# Substitutions in a nanobody against flavodoxin

The target is flavodoxin from the Terrabacteria group: MNVLVTTASKHGATAEIGEAIAKVLNARGHATVVMAPEEVEHVDNVDAVIIGSAVYAGHWLKSAKQLIERCQAGLVGIPVWTFSSGPIGDPPKPDEDPVDVADILTAVNTTEHRLFAGKLDVDKLGFAERAIIKALRAPSGDFRDWEAIKSWANEIGAALAG

The starting nanobody, numbered sequentially like the target: EVQLQASGGGLVQAGGSLRLSCAASGSTFSGLVTAWYRQSPGKERELVAKSYEGETYYADSVKGRFTISNDAAKNTVDLQMNSLKPEDTAVYYCNAGLSFFLSTNDAEYSVWGQGTQVTVSS

Predicted starting complex, target first:
């Protein structure tokens, strides 16, 4: 299977999730490429797509939404899996889907969405964000569950084989 | 210590306008999600408007009537409310927090201002 993984990421943590998914799919024998959302012009020669985005203020990043608008006709005709990354803490919070997800799933004709914990790197934050973290003792660090990500990628790879 | 102070509420006739203002002390709003919520008696607090890095989001019930804006010079986040209806009657709260939280109805890891009452009469 020829598979595209495309992930919108602001600081790299969500892109690393996309890379891990692609690694699992390649190990399973699916010819899998990773592309930035801005570089995807069409999906004409692709058998399946995985689209992921970091979430800010409850919404997917603009580049991922623009990809969906640009490629919608092709995406509705092939299997699509989606994921969001953003929750932090132990247990990760929030545990609800982003507000954009329902419209996105309809636009690409899929029911597949997973919410993965993310990474909060204090070194990449400004003064006001750090002030909030201190005031509320907000959790920081890497909360990504690599076993859950790899398990999901294996589920995708199995579905593509059958 | 980050503190938010909401102001500008009051009594107004239906069809009128009000401008709410949320002033910050101990920080700026730069890099934060800023929002206005409202709560009517017996109901849960609901998101009215949200802003992050120049992107704005509104509840369907207020779209086209309310505008959230940041004023960096005054260090405020304002809510301009036009064409007010009796159903807009509520206590309005401003909120500022981290951008990495996903839910529009869950303001975890954010600070709240005290509420300001808005009453819209028929």
């Amino acid at each position: 299977m020829n598979v595209l993984v495309t992930t919108a990421s602001k600081h790299g943590a969500t892109a690393e999730i996309g890379e891990a998914i692609a690694k699992v799919l390649n190990a399973r024998g699916h010819a899998t490429v990773v592309m930035a959302p801005e570089e995807v012009e069409h999906v004409d020669n692709v058998d399946a797509v995985i689209i992921g985005s970091a979430v800010y203020a409850g919404h997917w990043l603009k580049s991922a939404k623009q990809l969906i608008e640009r490629c919608q006709a092709g995406l509705v005709g092939i299997p699509v899996w989606t994921f969001s990354s953003g929750p932090i803490g132990d247990p990760p919070k929030p545990d609800e889907d982003p507000v954009d997800v329902a419209d996105i799933l309809t636009a690409v004709n899929t029911t597949e969405h997973r919410l993965f914990a993310g990474k909060l790197d204090v070194d990449k934050l400004g003064f006001a964000e750090r002030a909030i973290i201190k005031a509320l003792r907000a959790p920081s660090g890497d909360f990504r569950d690599w076993e859950a990500i790899k398990s999901w990628a294996n589920e995708i790879g199995a579905a593509l084989a059958g | 210590e980050v503190q938010l102070q909401a102001s500008g509420g009051g009594l107004v006739q239906a069809g009128g306008s009000l401008r709410l203002s949320c002033a910050a002390s101990g920080s700026t709003f730069s890099g934060l999600v800023t929002a206005w919520y409202r709560q009517s008696p017996g109901k849960e607090r609901e998101l009215v408007a949200k802003s992050y890095e120049g992107e704005t989001y509104y509840a369907d019930s207020v779209k086209g009537r309310f505008t959230i804006s940041n004023d960096a010079a005054k260090n405020t986040v304002d809510l301009q409310m036009n064409s007010l209806k009796p159903e807009d009657t509520a206590v309005y709260y401003c909120n500022a927090g981290l951008s990495f939280f996903l839910s529009t109805n869950d303001a975890e890891y954010s600070v709240w201002g005290q509420g300001t009452q808005v009453t819209v009469s028929s």

All structures here are models, and whether a substitution strengthens, weakens or maintains binding is computed rather than measured.

## L32G, V33T, Y57S and Y109F

In the starting design, the first parent, binder L32 rests against target A128, E129 and I132. Binder V33 meets target A57, Y57 meets H59, and Y109 covers A138 and P139. Computed binding drops sharply, and the mutant has no reliable docking position. Stripping away nonpolar surface at several sites probably contributes.

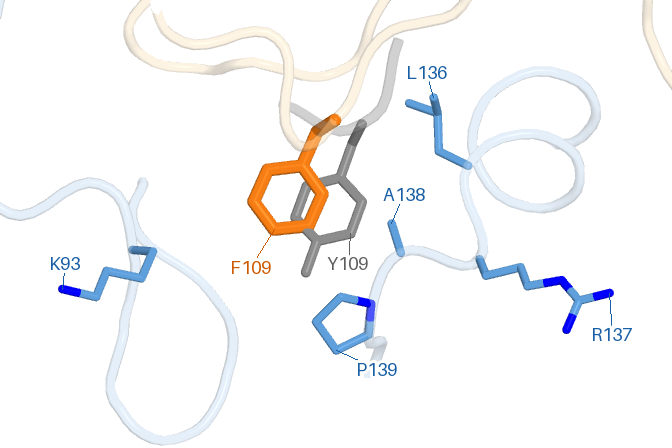
Y109F near target L136, A138 and P139, with the old side chain gray, the new one orange and the target blue. In every panel, a dashed line is a polar contact in that particular model; the discussion ignores those that don't recur across predictions.

## S27T, L32F, L102S and Y109D

Binder S27 grazes target F127, A128 and A131, while L102 nestles among V55, P87, P94 and L115. L32 and Y109 hold the contacts just described. Predicted affinity falls steeply, leaving the orientation uncertain. Serine and aspartate may be poor replacements for large residues on nonpolar patches.

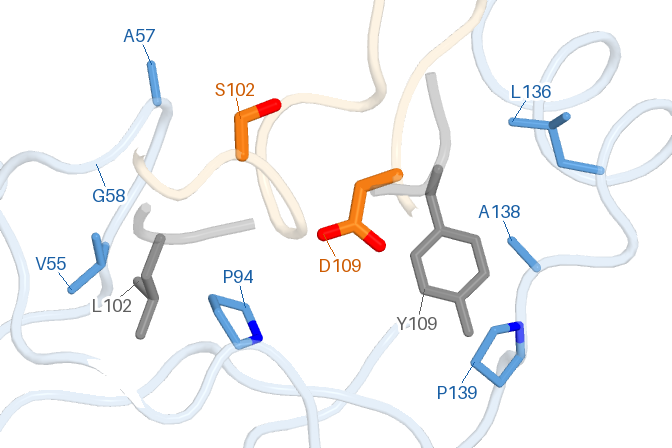
L102S and Y109D overlaid on the parent's pose, near target V55, P94, A138 and P139.

## S27R, S30K, L32D and V33P

Binder S27 and S30 only brush target A128, whereas L32 lies against its helix and V33 against target A57. The modelled interface deteriorates badly, with no convincing complex. Aspartate could be repelled by target E129, and proline could distort the binder's backbone.

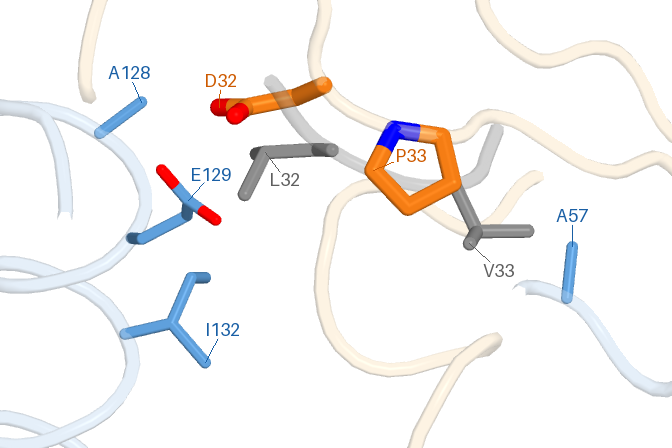
L32D and V33P overlaid on the parent's pose, near target A57, A128, E129 and I132.

## G26R and S27E

Both CDR1 residues lightly touch target F127. Predicted affinity holds roughly steady, and the parent stays. R26 finds no lasting partner, and E27 leans on target F127 and A128, but binder V2 and V111 leave I132. These gains and losses may cancel.

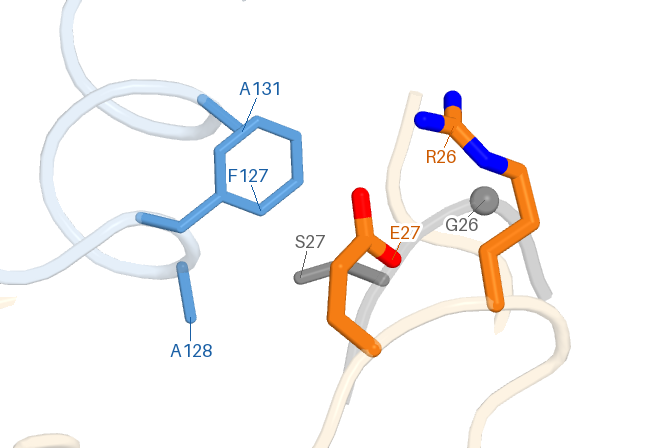
G26R and S27E beside target F127, A128 and A131.

## F100E and S103H

In CDR3, F100 contacts target Y56, L120 and L125, and S103 hydrogen-bonds to target E96. Computed binding goes up, making this mutant the parent. E100 only skims its neighbours, while H103 settles against target G58 and P94. Binder F101 gains P139, L102 loses V55 and P87, and V2 loses I132. The loop seems to rearrange, but these contacts do not readily explain the gain.

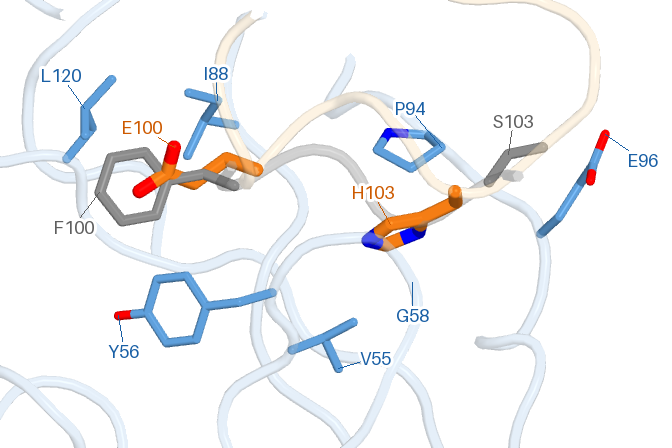
F100E and S103H among target Y56, G58, P94, E96 and L120.

## L32G, K50V, L102F and S110M

Alongside the helix contact of L32, binder K50 hydrogen-bonds to the backbone of target A57. L102 now grazes target A57 and G58, and S110 grazes L136. Predicted affinity plunges, and no dependable arrangement emerges. Glycine cannot supply leucine's packing, nor valine lysine's hydrogen bond, and either loss could matter.

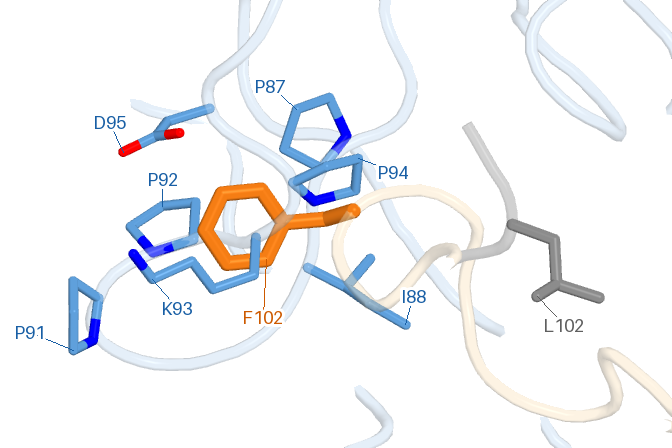
L102F overlaid on the parent's pose, near target P87, I88 and P94.

## G31T and Y52K

Binder G31 lies at the edge of target E129. Y52 hydrogen-bonds to target K10 and sits against Y56 and A57. Computed binding goes down a long way, and the placement becomes unreliable. Lysine would remove a ring and bring positive charge toward K10, although threonine might also strain a backbone suited to glycine.

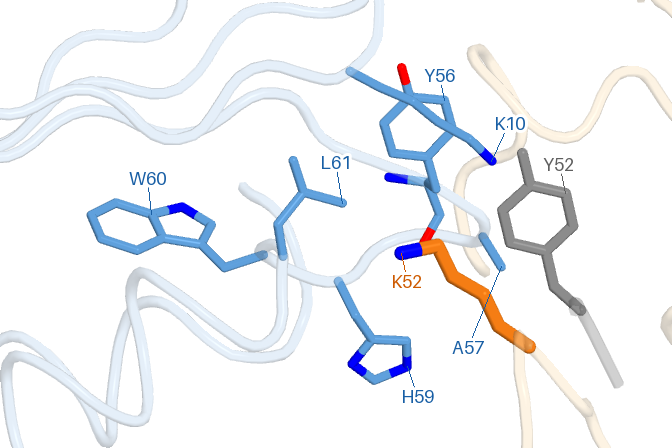
Y52K near target K10, Y56 and A57.

## F101Y

Binder F101 lies against target I88, K93 and P139. The modelled interface is about as good as before, so the parent is retained. Y101 merely brushes target P94, and the contacts do not reveal why this looser fit costs so little.

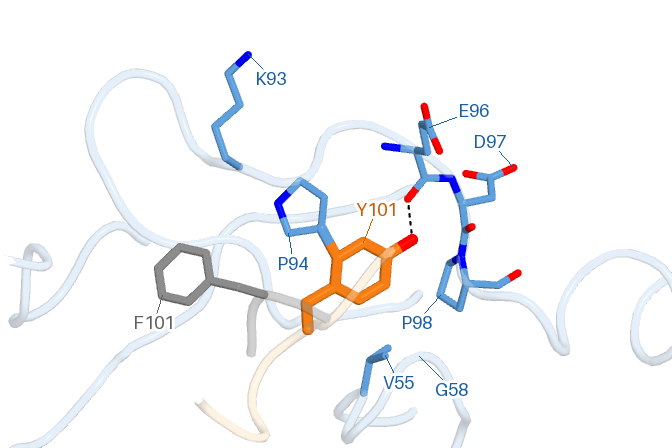
F101Y near target K93, P94 and E96.

## S30D

Binder S30 makes marginal contact with target A128. Predicted affinity is essentially unchanged, and the substitution is not kept. D30 is just as peripheral, so its charge probably remains in solvent.

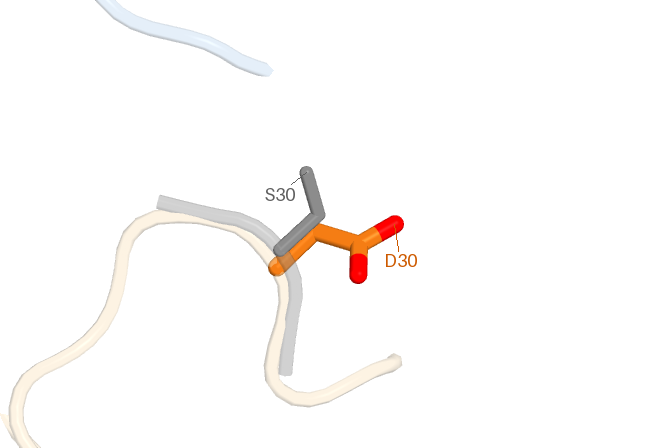
S30D, with no target residue close enough to be drawn.

## G31L, L32M, L98N and Y109K

Binder G31 and L32 border target E129, L98 fits against E129, I132 and I133, and Y109 spans L136, A138 and P139. The modelled interface deteriorates severely, with no trustworthy binding geometry. Polar asparagine and charged lysine plausibly mismatch this largely hydrophobic surface, though their effects cannot be separated from the others.

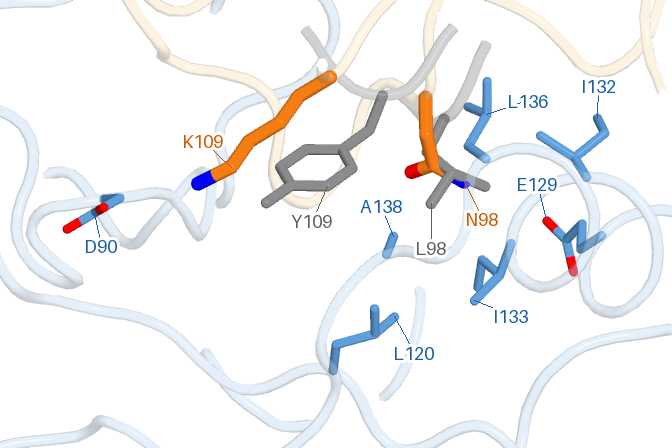
L98N and Y109K near target I132, I133, L136 and A138.

## E53D and S99D

Binder E53 forms a salt bridge with target K10. S99 rests on target Y56 and shares a backbone hydrogen bond with A57. Computed binding goes down. D53 loses the bridge, presumably because it is shorter, and D99 loses the backbone bond. Binder F101 also slips from I88 and P139 toward P94.

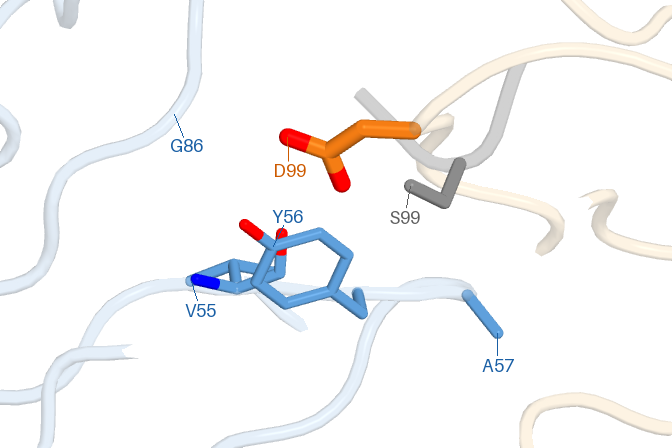
S99D beside target V55, Y56 and A57.

## L32W, K50F, Y52V and T104K

Binder L32 contacts the target helix, K50 and Y52 hydrogen-bond to target A57 and K10, and T104 has no stable partner. Predicted affinity falls heavily. W32 shifts to target I132 and L136, F50 meets A57 and H59, V52 scarcely reaches K10, and K104 meets V99. The new packing apparently cannot repay the lost CDR2 hydrogen bonds and displaced contacts.

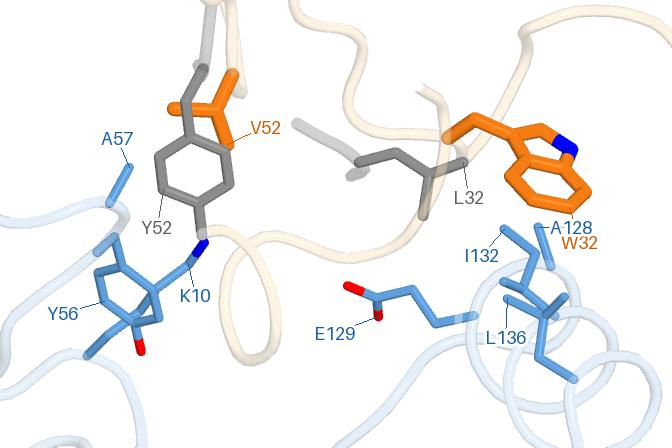
L32W and Y52V near target K10, Y56, A57, I132 and L136.

## S99A

Binder S99 sits against target Y56, its backbone bonded to target A57. The modelled interface improves, and this mutant becomes the parent. A99 keeps both interactions, so the contacts alone give no explanation. A methyl group may be easier to bury here than a hydroxyl, which would also fit the decline seen when aspartate accompanied E53D.

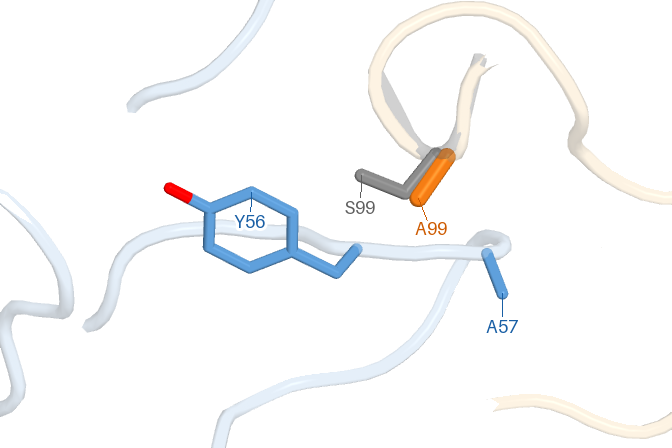
S99A against target Y56 and A57.

## T104V and S110K

Binder T104 grazes target V99, and S110 grazes L136. Predicted affinity falls. V104 packs more closely on V99, K110 stays peripheral, and binder F101 and V111 pick up nonpolar contacts. These additions leave the decline unexplained.

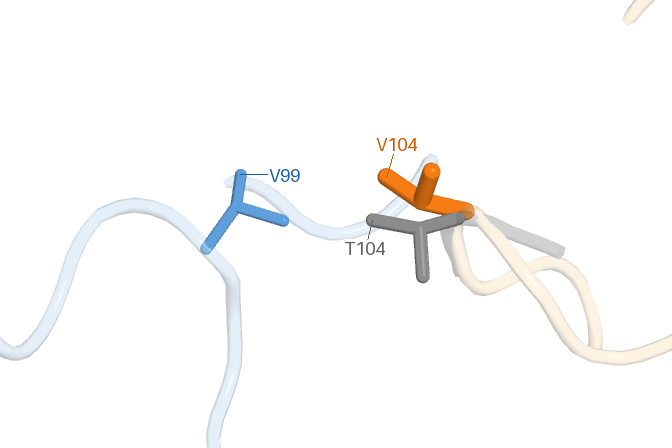
T104V beside target V99.

## G31Y and S110D

Binder G31 and S110 lie at the fringes of target E129 and L136, respectively. Computed binding goes down markedly. Y31 occupies target A128 and E129, while binder L32 loses both and L98 loses E129. D110 has no steady partner. The bulky ring probably crowds its neighbours away from the helix.

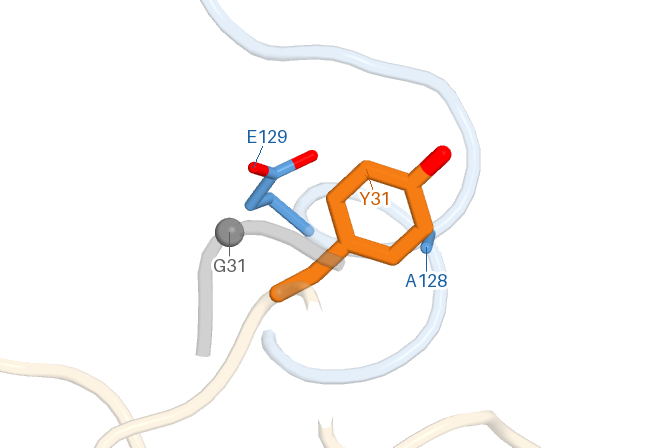
G31Y against target A128 and E129.

## F101Y, L102W, H103R and T104R

In the parent, F101 contacts target I88 and P139, and L102 shares a backbone hydrogen bond with G58. H103 rests on G58 and hydrogen-bonds to target E96 and the D97 backbone, while T104 brushes V99. Predicted affinity rises, and all these substitutions are kept.

Y101 now fits among target I88, L120, I133, A138 and P139, hydrogen-bonding to the P139 backbone. W102 lies on target A57, and R103 forms a salt bridge with D95. R104 packs against target E96 and V99, bonding to E96 through its own backbone and also to the backbones of D97 and P98. Binder E100 and E108 gain hydrogen bonds to the backbones of target I88 and D90, respectively.

Arginine's charge and hydrogen-bond donors plausibly suit this acidic loop. No single substitution can take the credit, and F101Y alone was neutral in an earlier parent.

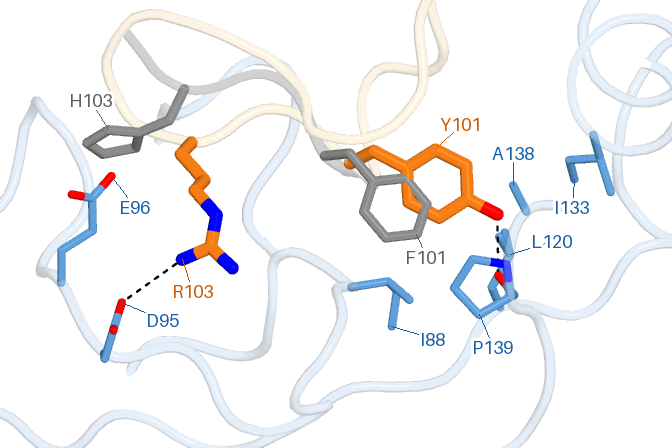
F101Y and H103R among target I88, D95, E96, L120 and P139.

## What the predictions favor

The best design carries S99A, F100E, F101Y, L102W, S103R and T104R, all in CDR3. Its modelled interface is confident, and its predicted binding is far better than the starting design's.

Final sequence: EVQLQASGGGLVQAGGSLRLSCAASGSTFSGLVTAWYRQSPGKERELVAKSYEGETYYADSVKGRFTISNDAAKNTVDLQMNSLKPEDTAVYYCNAGLAEYWRRNDAEYSVWGQGTQVTVSS

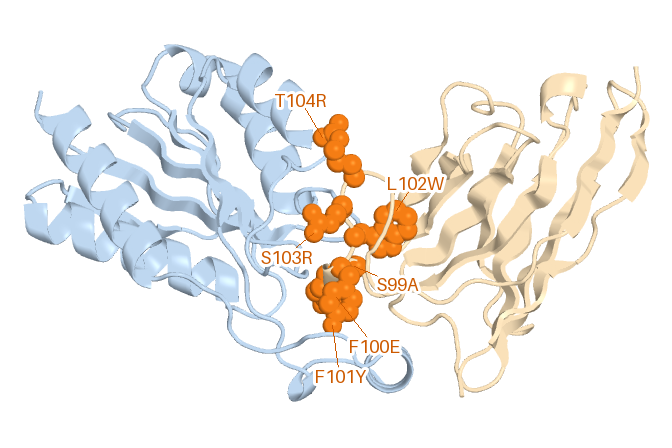
The final complex, with the target pale blue, the binder pale orange and the substituted side chains as orange spheres.

The predictions favor keeping binder L32 and L98 against the target helix around I132, and aromatic Y109 over A138 and P139. In CDR2, they favor K50 bonded to the target A57 backbone, Y52 bonded to K10, and a glutamate at 53 long enough to reach that lysine. These preferences are inferred from combined substitutions.

The clearest individual preference is for small, nonpolar alanine at binder 99, beside target Y56. Beyond it, the models favor E100 with aromatic residues at 101 and 102, followed by arginines at 103 and 104 facing the target's acidic D95–D97 stretch.

Peripheral binder positions 26, 27 and 30 can accept charge without predicted benefit. The patterns to avoid are bulk at 31, polar replacements for the hydrophobic anchors, and extra packing bought at the expense of CDR2 hydrogen bonds.